# Fitting a nanobody to a nuclear transport factor 2 family protein

The surface this nanobody covers, on a nuclear transport factor 2 family protein from Hyphomicrobiales, is a patch of aromatic and aliphatic side chains bordered by charged residues and a glycine-rich loop. All structures and binding effects here come from computer prediction rather than laboratory measurement.

Target sequence: MMDFWKTEERLWREGAPAYEELMTGDCIMVFGPVGILERDRIAESIRAAPRWSSVEMSDQIVREHGGKVVILAYRARAEREGGGAYDACCTSTYIREGDVWRIAHHQQSPV

Starting nanobody: DVQLQASGGGSVQAGGSLRLSCVASQNLSSSGFMGWYRQVPGSQRERVALIFSIIVLSAGSVEGRFTISRDNAKNSIYLQMNNLKPEDSAVYYCRAYYGGWYWGQGTQVTVSS

The predicted pose of the binder on its target:
């Protein structure tokens, strides 16, 4: 089984090349105060964005369906230099495309 | 409580540039959301540009002309506005999330043709 939690951490800490590797062709992401982004807009928005220096994931739930879909739910606490913390409840959906797993959906809801 | 103070507005000729600043009363280096909105009288505030978590976005109407940035050491975000047009005239507000949502006071931008 792919280590989905290591893969999820890459979404927070790595830049656009990781997203191009990880996303399905029709990936969507939802960011509460922003709205819904589709794949090309996601890729574009990541190139300009700073990355988090650390993320701690807790309250982790995994649901697997038919060996083809994995849903993650968790609370994230992310930090940058200078202190303070960003907290969000998150979900991600991974699907199997052939022999590889890719993220089809990610959502962050700030708490 | 967080207080946000926007500044840098003013009057400029079309084609000109302005740089808006928003200073927070607290260190917001780990804030998940910081952004700029604008409002013309009688309308709702519209989103101009934002930084949220892992993404940066700009409204289509300002794409390529406005750039949002942040300076965590100064607890500040900026909006660099280039090639200004009369339709960019508005009151500009900054917004942040830090355990809750906060708005700054507005700063007026007026672009003459």
């Amino acid at each position: 089984m792919m280590d989905f939690w290591k893969t999820e951490e890459r979404l927070w800490r790595e830049g656009a090349p990781a997203y191009e590797e990880l996303m399905t062709g029709d990936c969507i992401m939802v960011f509460g105060p922003v709205g819904i982004l589709e794949r090309d807009r996601i890729a574009e928005s990541i190139r300009a964005a700073p990355r988090w220096s650390s993320v701690e994931m807790s309250d982790q739930i995994v649901r697997e369906h038919g060996g083809k879909v994995v849903i993650l739910a968790y609370r994230a606490r992310a930090e940058r230099e200078g202190g303070g913390a960003y907290d969000a409840c998150c979900t991600s959906t991974y699907i199997r495309e052939g022999d590889v797993w890719r993220i089809a959906h990610h959502q962050q809801s700030p708490v | 409580d967080v207080q946000l103070q926007a500044s840098g507005g003013g009057s400029v000729q079309a084609g000109g540039s302005l740089r808006l600043s928003c200073v927070a009363s607290q260190n917001l280096s780990s804030s998940g959301f910081m952004g700029w909105y604008r409002q013309v009288p009688g309308s709702q505030r519209e989103r101009v540009a934002l930084i949220f978590s892992i993404i940066v976005l700009s409204a289509g109407s300002v794409e390529g002309r406005f750039t949002i940035s942040r300076d965590n050491a100064k607890n500040s975000i900026y909006l660099q506005m280039n090639n200004l047009k009369p339709e960019d005239s508005a009151v500009y507000y900054c917004r942040a999330y830090y355990g809750g949502w906060y708005w700054g006071q507005g700063t007026q931008v007026t672009v003459s043709s």

Numbering runs sequentially along each chain, with no antibody scheme. Of the nanobody's three binding loops, CDR1 lies along the target's G82 to A85, CDR2 covers the area around target F31 and V34, and CDR3 touches target P33 and P110. Each mutant is built from the current lead, the best design so far, and compared with it.

Mutant 1. Once S to G at position 29 is in the sequence, predicted affinity is far lower. This CDR1 serine hydrogen-bonds to the backbone of target G83. The mutant cannot be placed reliably on the target, so whether losing that bond is the cause stays unclear.

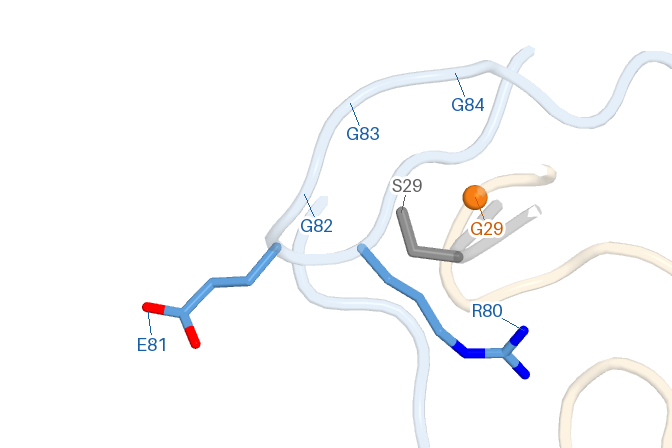
S to G at position 29, overlaid on the earlier pose near target R80 to G84, with the old side chain gray, the new orange and target residues blue. These views use one predicted model apiece and draw its polar contacts as dashes; the discussion ignores those that don't recur across predictions.

Mutant 2. After V to A at position 56, the binder is predicted to hold on about as tightly as the current lead, which stays. In CDR2, alanine keeps valine's backbone hydrogen bond with target S45 and its contact with target A48 and A49, so the extra methyl groups seem dispensable.

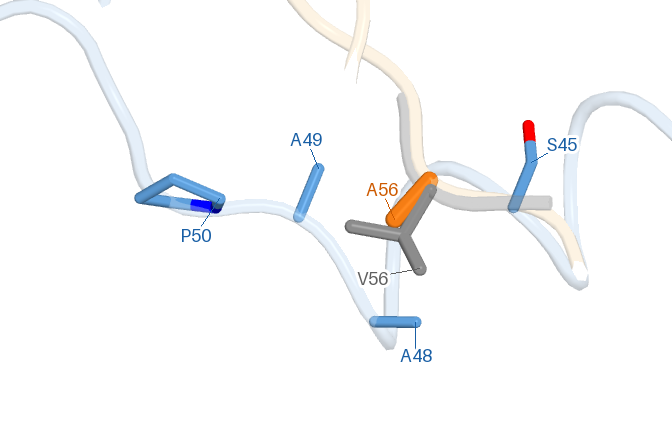
V to A at position 56, with target S45, A48, A49 and P50.

Mutant 3. Modeling suggests that I to E at position 55 loosens binding greatly. This CDR2 isoleucine rests against target F31, V34, L37 and S45, and no dependable complex emerges with glutamate. Burying a charge among mostly oily neighbors is probably costly.

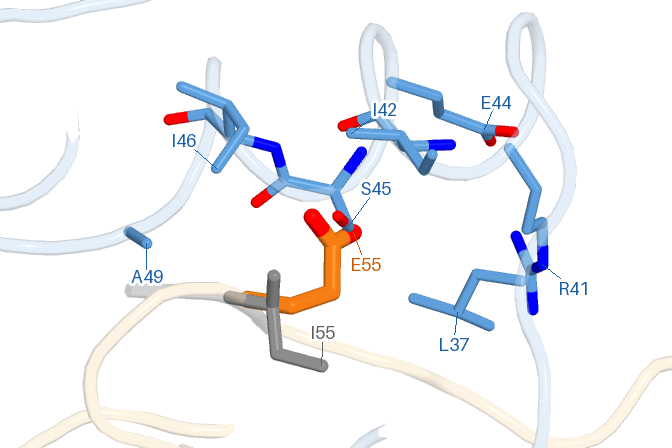
I to E at position 55, overlaid on the earlier pose near target L37, E44, S45 and I46.

Mutant 4. Calculations indicate that four swaps together, S to G at position 29, I to E at 51, L to I at 57 and Y to M at 97, favor complex formation. In CDR2, position 51 goes from no lasting contact to touching target P50 and forming a salt bridge with target R80, while I57 adds target V34 to leucine's contacts. In CDR3, M97 meets target P110 as tyrosine does. Binder G29 only grazes the glycine-rich loop, and its presence despite mutant 1 suggests that context matters. The salt bridge is a plausible contributor, but no swap can be credited separately. All four carry forward.

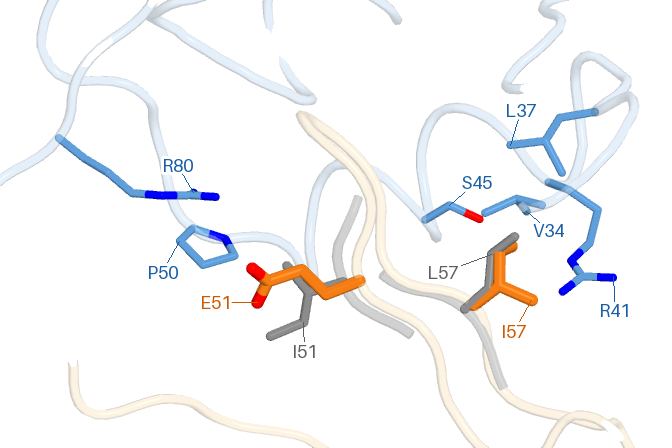
L to I at position 57 and I to E at 51, with target V34, L37, R41, P50 and R80.

Mutant 5. The expected consequence of G to A at position 29 is preserved binding. Glycine skims target G83 to Y86 and alanine skims target R80 to G83, so the added methyl apparently finds little to hold. Glycine stays.

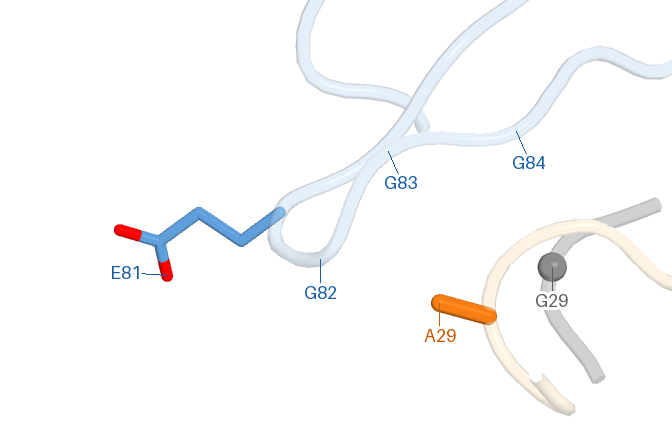
G to A at position 29, with target E81 to G84.

Mutant 6. With F to Y at position 52, computed affinity is essentially unchanged. Either ring in this CDR2 slot lies against target F31, P33, V34 and P110. Tyrosine adds a hydrogen bond to target Y86, which may only repay the cost of taking its hydroxyl out of water. Phenylalanine stays.

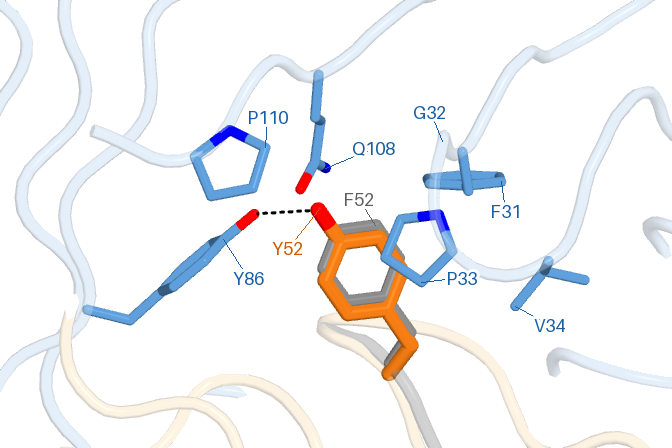
F to Y at position 52, with target F31, P33, V34, Y86 and P110.

Mutant 7. After I to R at position 54, the modeled binder holds on more loosely than the current lead. Arginine keeps this CDR2 residue's contacts with target W12, Y19, F31 and I46, reaches target H106, and hydrogen-bonds to target Y19 and the L11 backbone. Those gains probably cannot pay for burying a charge, and binder S53 also loses its backbone bond to target W52.

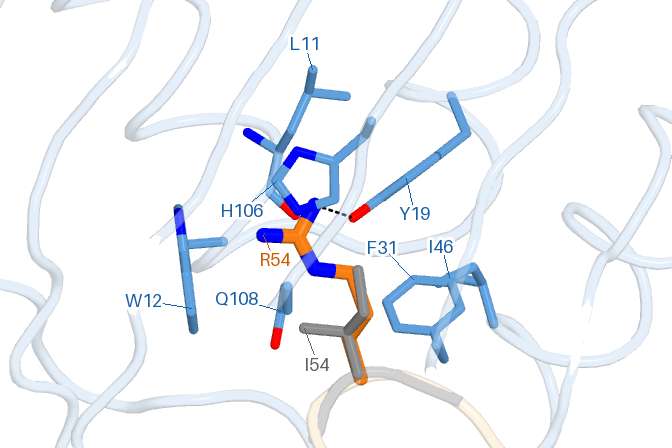
I to R at position 54, with target L11, W12, Y19, F31, I46 and H106.

Mutant 8. The model suggests that S to N at position 53 loosens binding sharply. This CDR2 serine hydrogen-bonds to target Q108, bonds through its backbone to target W52, and sits against target Y86. Asparagine yields no trustworthy placement, perhaps because it is too large for this spot.

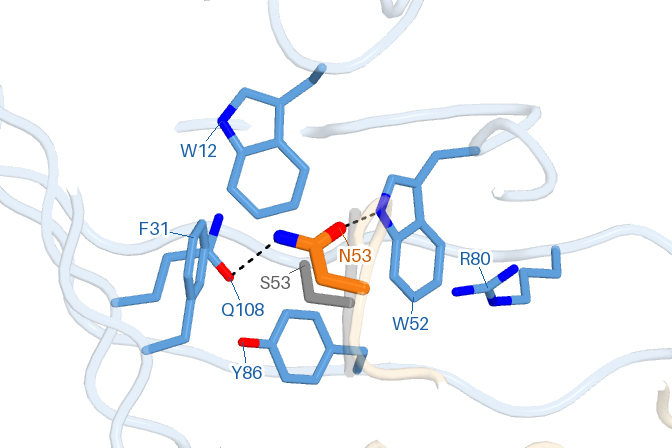
S to N at position 53, with target W52, R80, Y86 and Q108.

Mutant 9. By calculation, G to P at position 29 disfavors complex formation. Glycine's light touch on the target disappears, binder N27 loses its bond to the target G82 backbone although framework N72 gains one, and binder I57 leaves target V34 and S45. Proline's rigid backbone may shift how the nanobody sits.

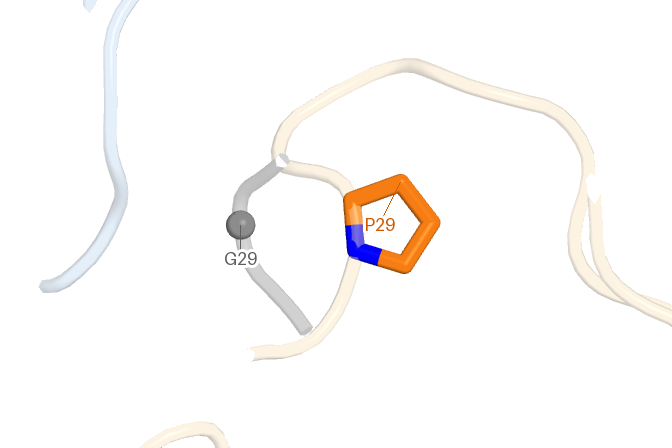
G to P at position 29, with the old binder overlaid on the new pose and no target residue near enough to draw.

Mutant 10. The predicted result of S to F at position 30 is much the same binding. This CDR1 serine brushes target G83 to A85, whereas phenylalanine finds no stable partner. Binder S31 gains a bond to the target A85 backbone as binder N27 loses its bond to target G82, possibly an even trade. The swap is not kept.

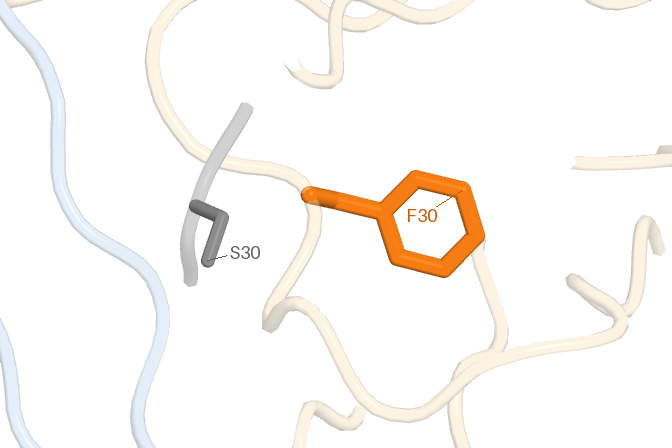
S to F at position 30, with the old binder overlaid on the new pose and no target residue within drawing range.

Mutant 11. Once I to M at position 54 is in place, affinity is expected to stay level. Methionine touches the same target W12, Y19, F31 and I46, with a few contacts shifting elsewhere. The pocket seems to accept another hydrophobic side chain of similar size, though the current lead keeps isoleucine.

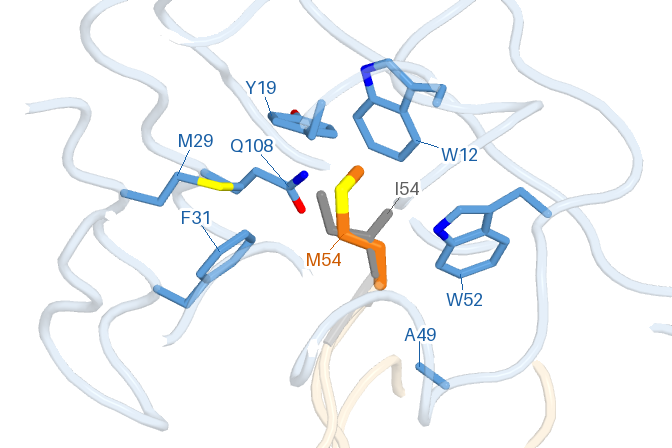
I to M at position 54, with target W12, Y19, F31 and W52.

Mutant 12. After N to S at position 27, the predicted grip is about as tight as the current lead's. Both residues hydrogen-bond from CDR1 to the backbone of target G82, so either small polar group appears to serve. Asparagine stays.

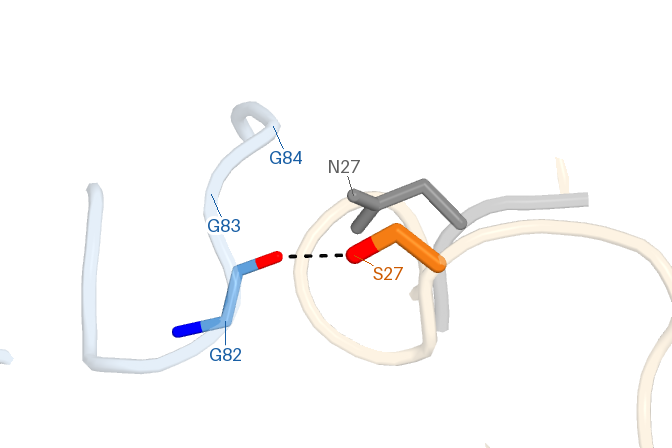
N to S at position 27, with target G82, G83 and G84.

Mutant 13. The modeled complex suggests that S to N at position 30, I to G at 54, I to V at 55 and V to L at 56 together loosen binding. Binder N30 gains a bond to the target G84 backbone, and binder L56 keeps valine's contacts. But glycine gives up the packing against target W12, Y19 and F31, and binder V55 no longer reaches target L37, S45 or I46. Lost hydrophobic contact is a likely cause, though no swap is isolated.

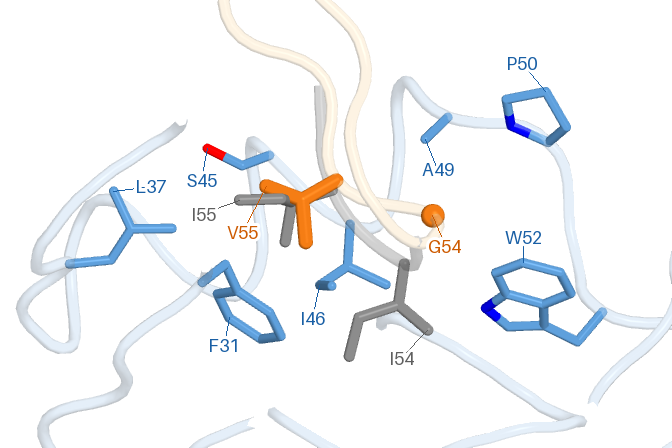
I to G at position 54 and I to V at 55, with target F31, L37, S45, I46 and W52.

Mutant 14. Calculations indicate that S to G at position 30 favors the complex. Serine's glancing contact becomes a backbone-to-backbone hydrogen bond with target G83, and binder M97 picks up target Y86. Glycine's flexibility may let the two loops meet. The swap joins the current lead.

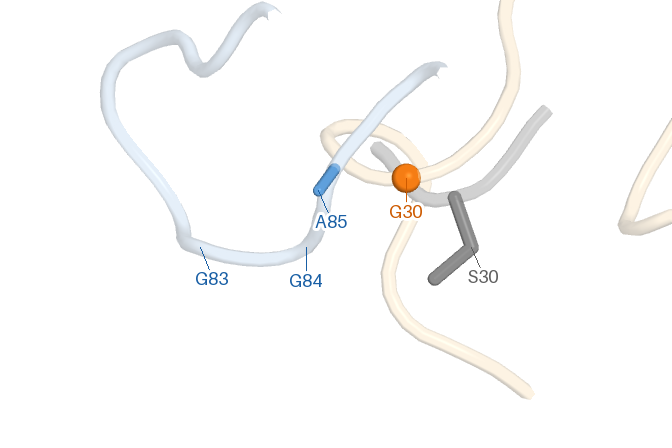
S to G at position 30, with target G83, G84 and A85.

Mutant 15. The computed consequence of G to L at position 29, E to I at 51, S to N at 53 and I to V at 54 is greatly weakened binding. There is no reliable complex to inspect. The set removes the charge that pairs with target R80 and repeats the swap from mutant 8, but the blame cannot be apportioned.

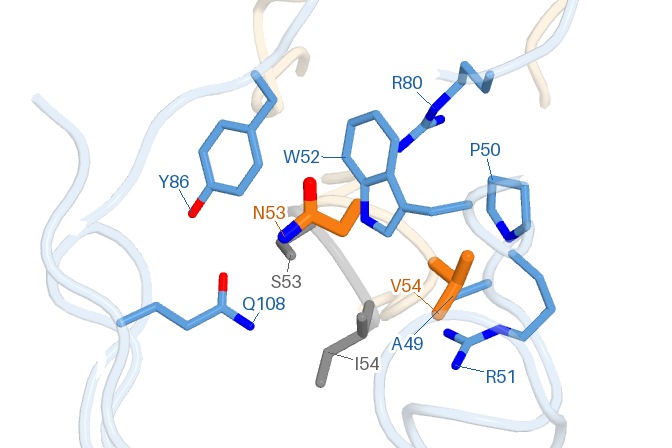
I to V at position 54 and S to N at 53, overlaid on the earlier pose near target W52, R80, Y86 and Q108.

Mutant 16. With I to M at position 55, predicted affinity is lower. Methionine keeps target F31, L37, S45 and I46 but misses target V34, and binder S53 loses a hydrogen bond to target W52. Isoleucine's branched shape seems to matter along with its oiliness.

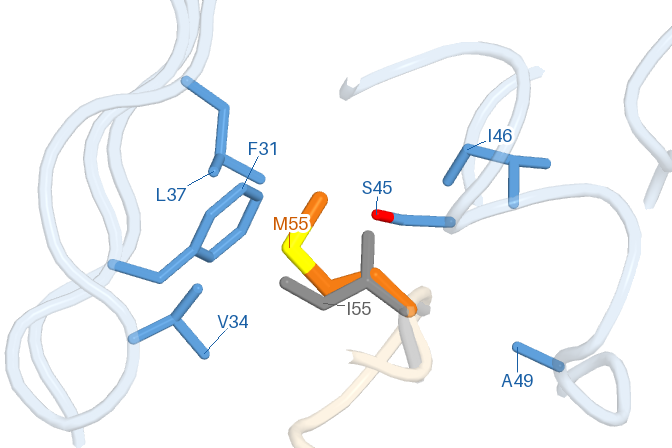
I to M at position 55, with target F31, V34, L37, S45 and I46.

Mutant 17. After G to P at position 32, the binder is predicted to hold on more tightly than the current lead. Glycine only grazes target W52 and Y86, while proline settles against Y86, which binder F52 and M97 stop touching. The backbone of binder G29 also gains a bond to target R80. Proline may steady CDR1 in a useful shape, and it carries forward.

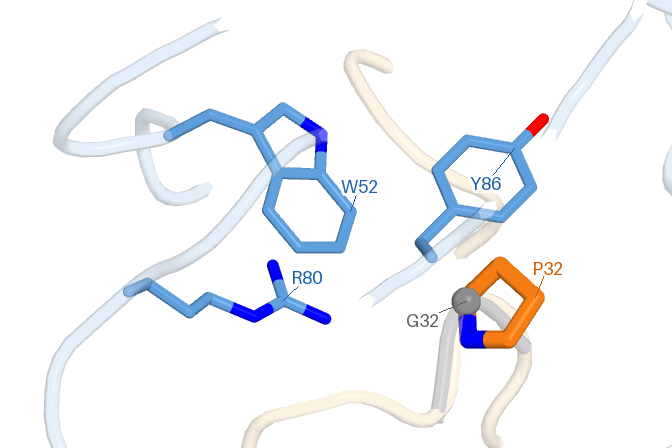
G to P at position 32, with target W52, R80 and Y86.

Mutant 18. Modeling suggests that S to T at position 53, I to V at 54, V to I at 56 and S to A at 58 together loosen binding severely. In the current lead, these CDR2 residues bond to target W52, Q108, S45 and R41 and lie against target Y19, F31 and I46. Each swap looks mild, but the mutant has no convincing placement, so contacts cannot identify the cause.

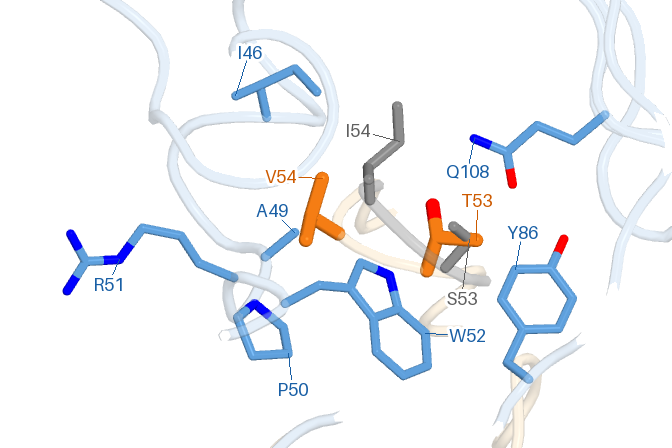
I to V at position 54 and S to T at 53, overlaid on the earlier pose near target I46, W52, Y86 and Q108.

The best design overall is mutant 17, which carries G29, G30, P32, E51, I57 and M97. It is predicted to bind far better than the starting nanobody, with moderate confidence in the modeled interface.

Final sequence: DVQLQASGGGSVQAGGSLRLSCVASQNLGGSPFMGWYRQVPGSQRERVALEFSIIVISAGSVEGRFTISRDNAKNSIYLQMNNLKPEDSAVYYCRAMYGGWYWGQGTQVTVSS

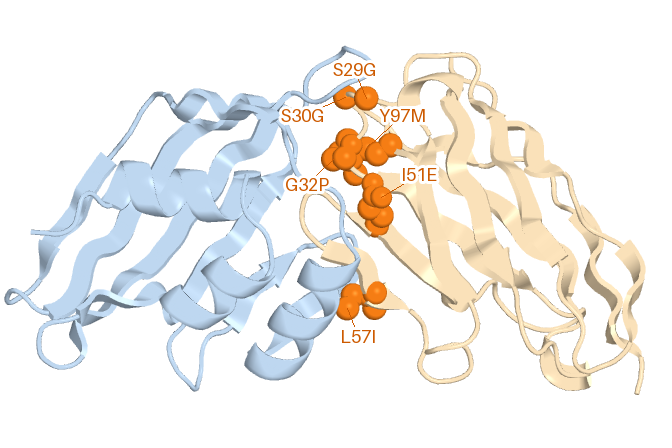
The whole final complex, with the target pale blue, the binder pale orange and side chains that differ from the start as orange spheres.

The predictions favor an interface carried by CDR2. It wants an aromatic ring at binder position 52, a small serine at 53 to bond with target W52 and Q108, isoleucine or methionine at 54, and isoleucine at 55 against target F31, V34 and L37. Position 56 bonds through its backbone and accepts valine or alanine. Glutamate at 51, facing target R80, and isoleucine at 57 fit well, though their support comes only from a combined change. In CDR1, the predictions favor glycine at 30 beside the target's glycine-rich loop and proline at 32 against target Y86.

They argue against arginine at 54, glutamate or methionine at 55, asparagine at 53 and proline at 29, and less directly against shrinking 54 and 55. On this surface, extra hydrogen bonds appear to be a poor substitute for a well-fitted, uncharged core.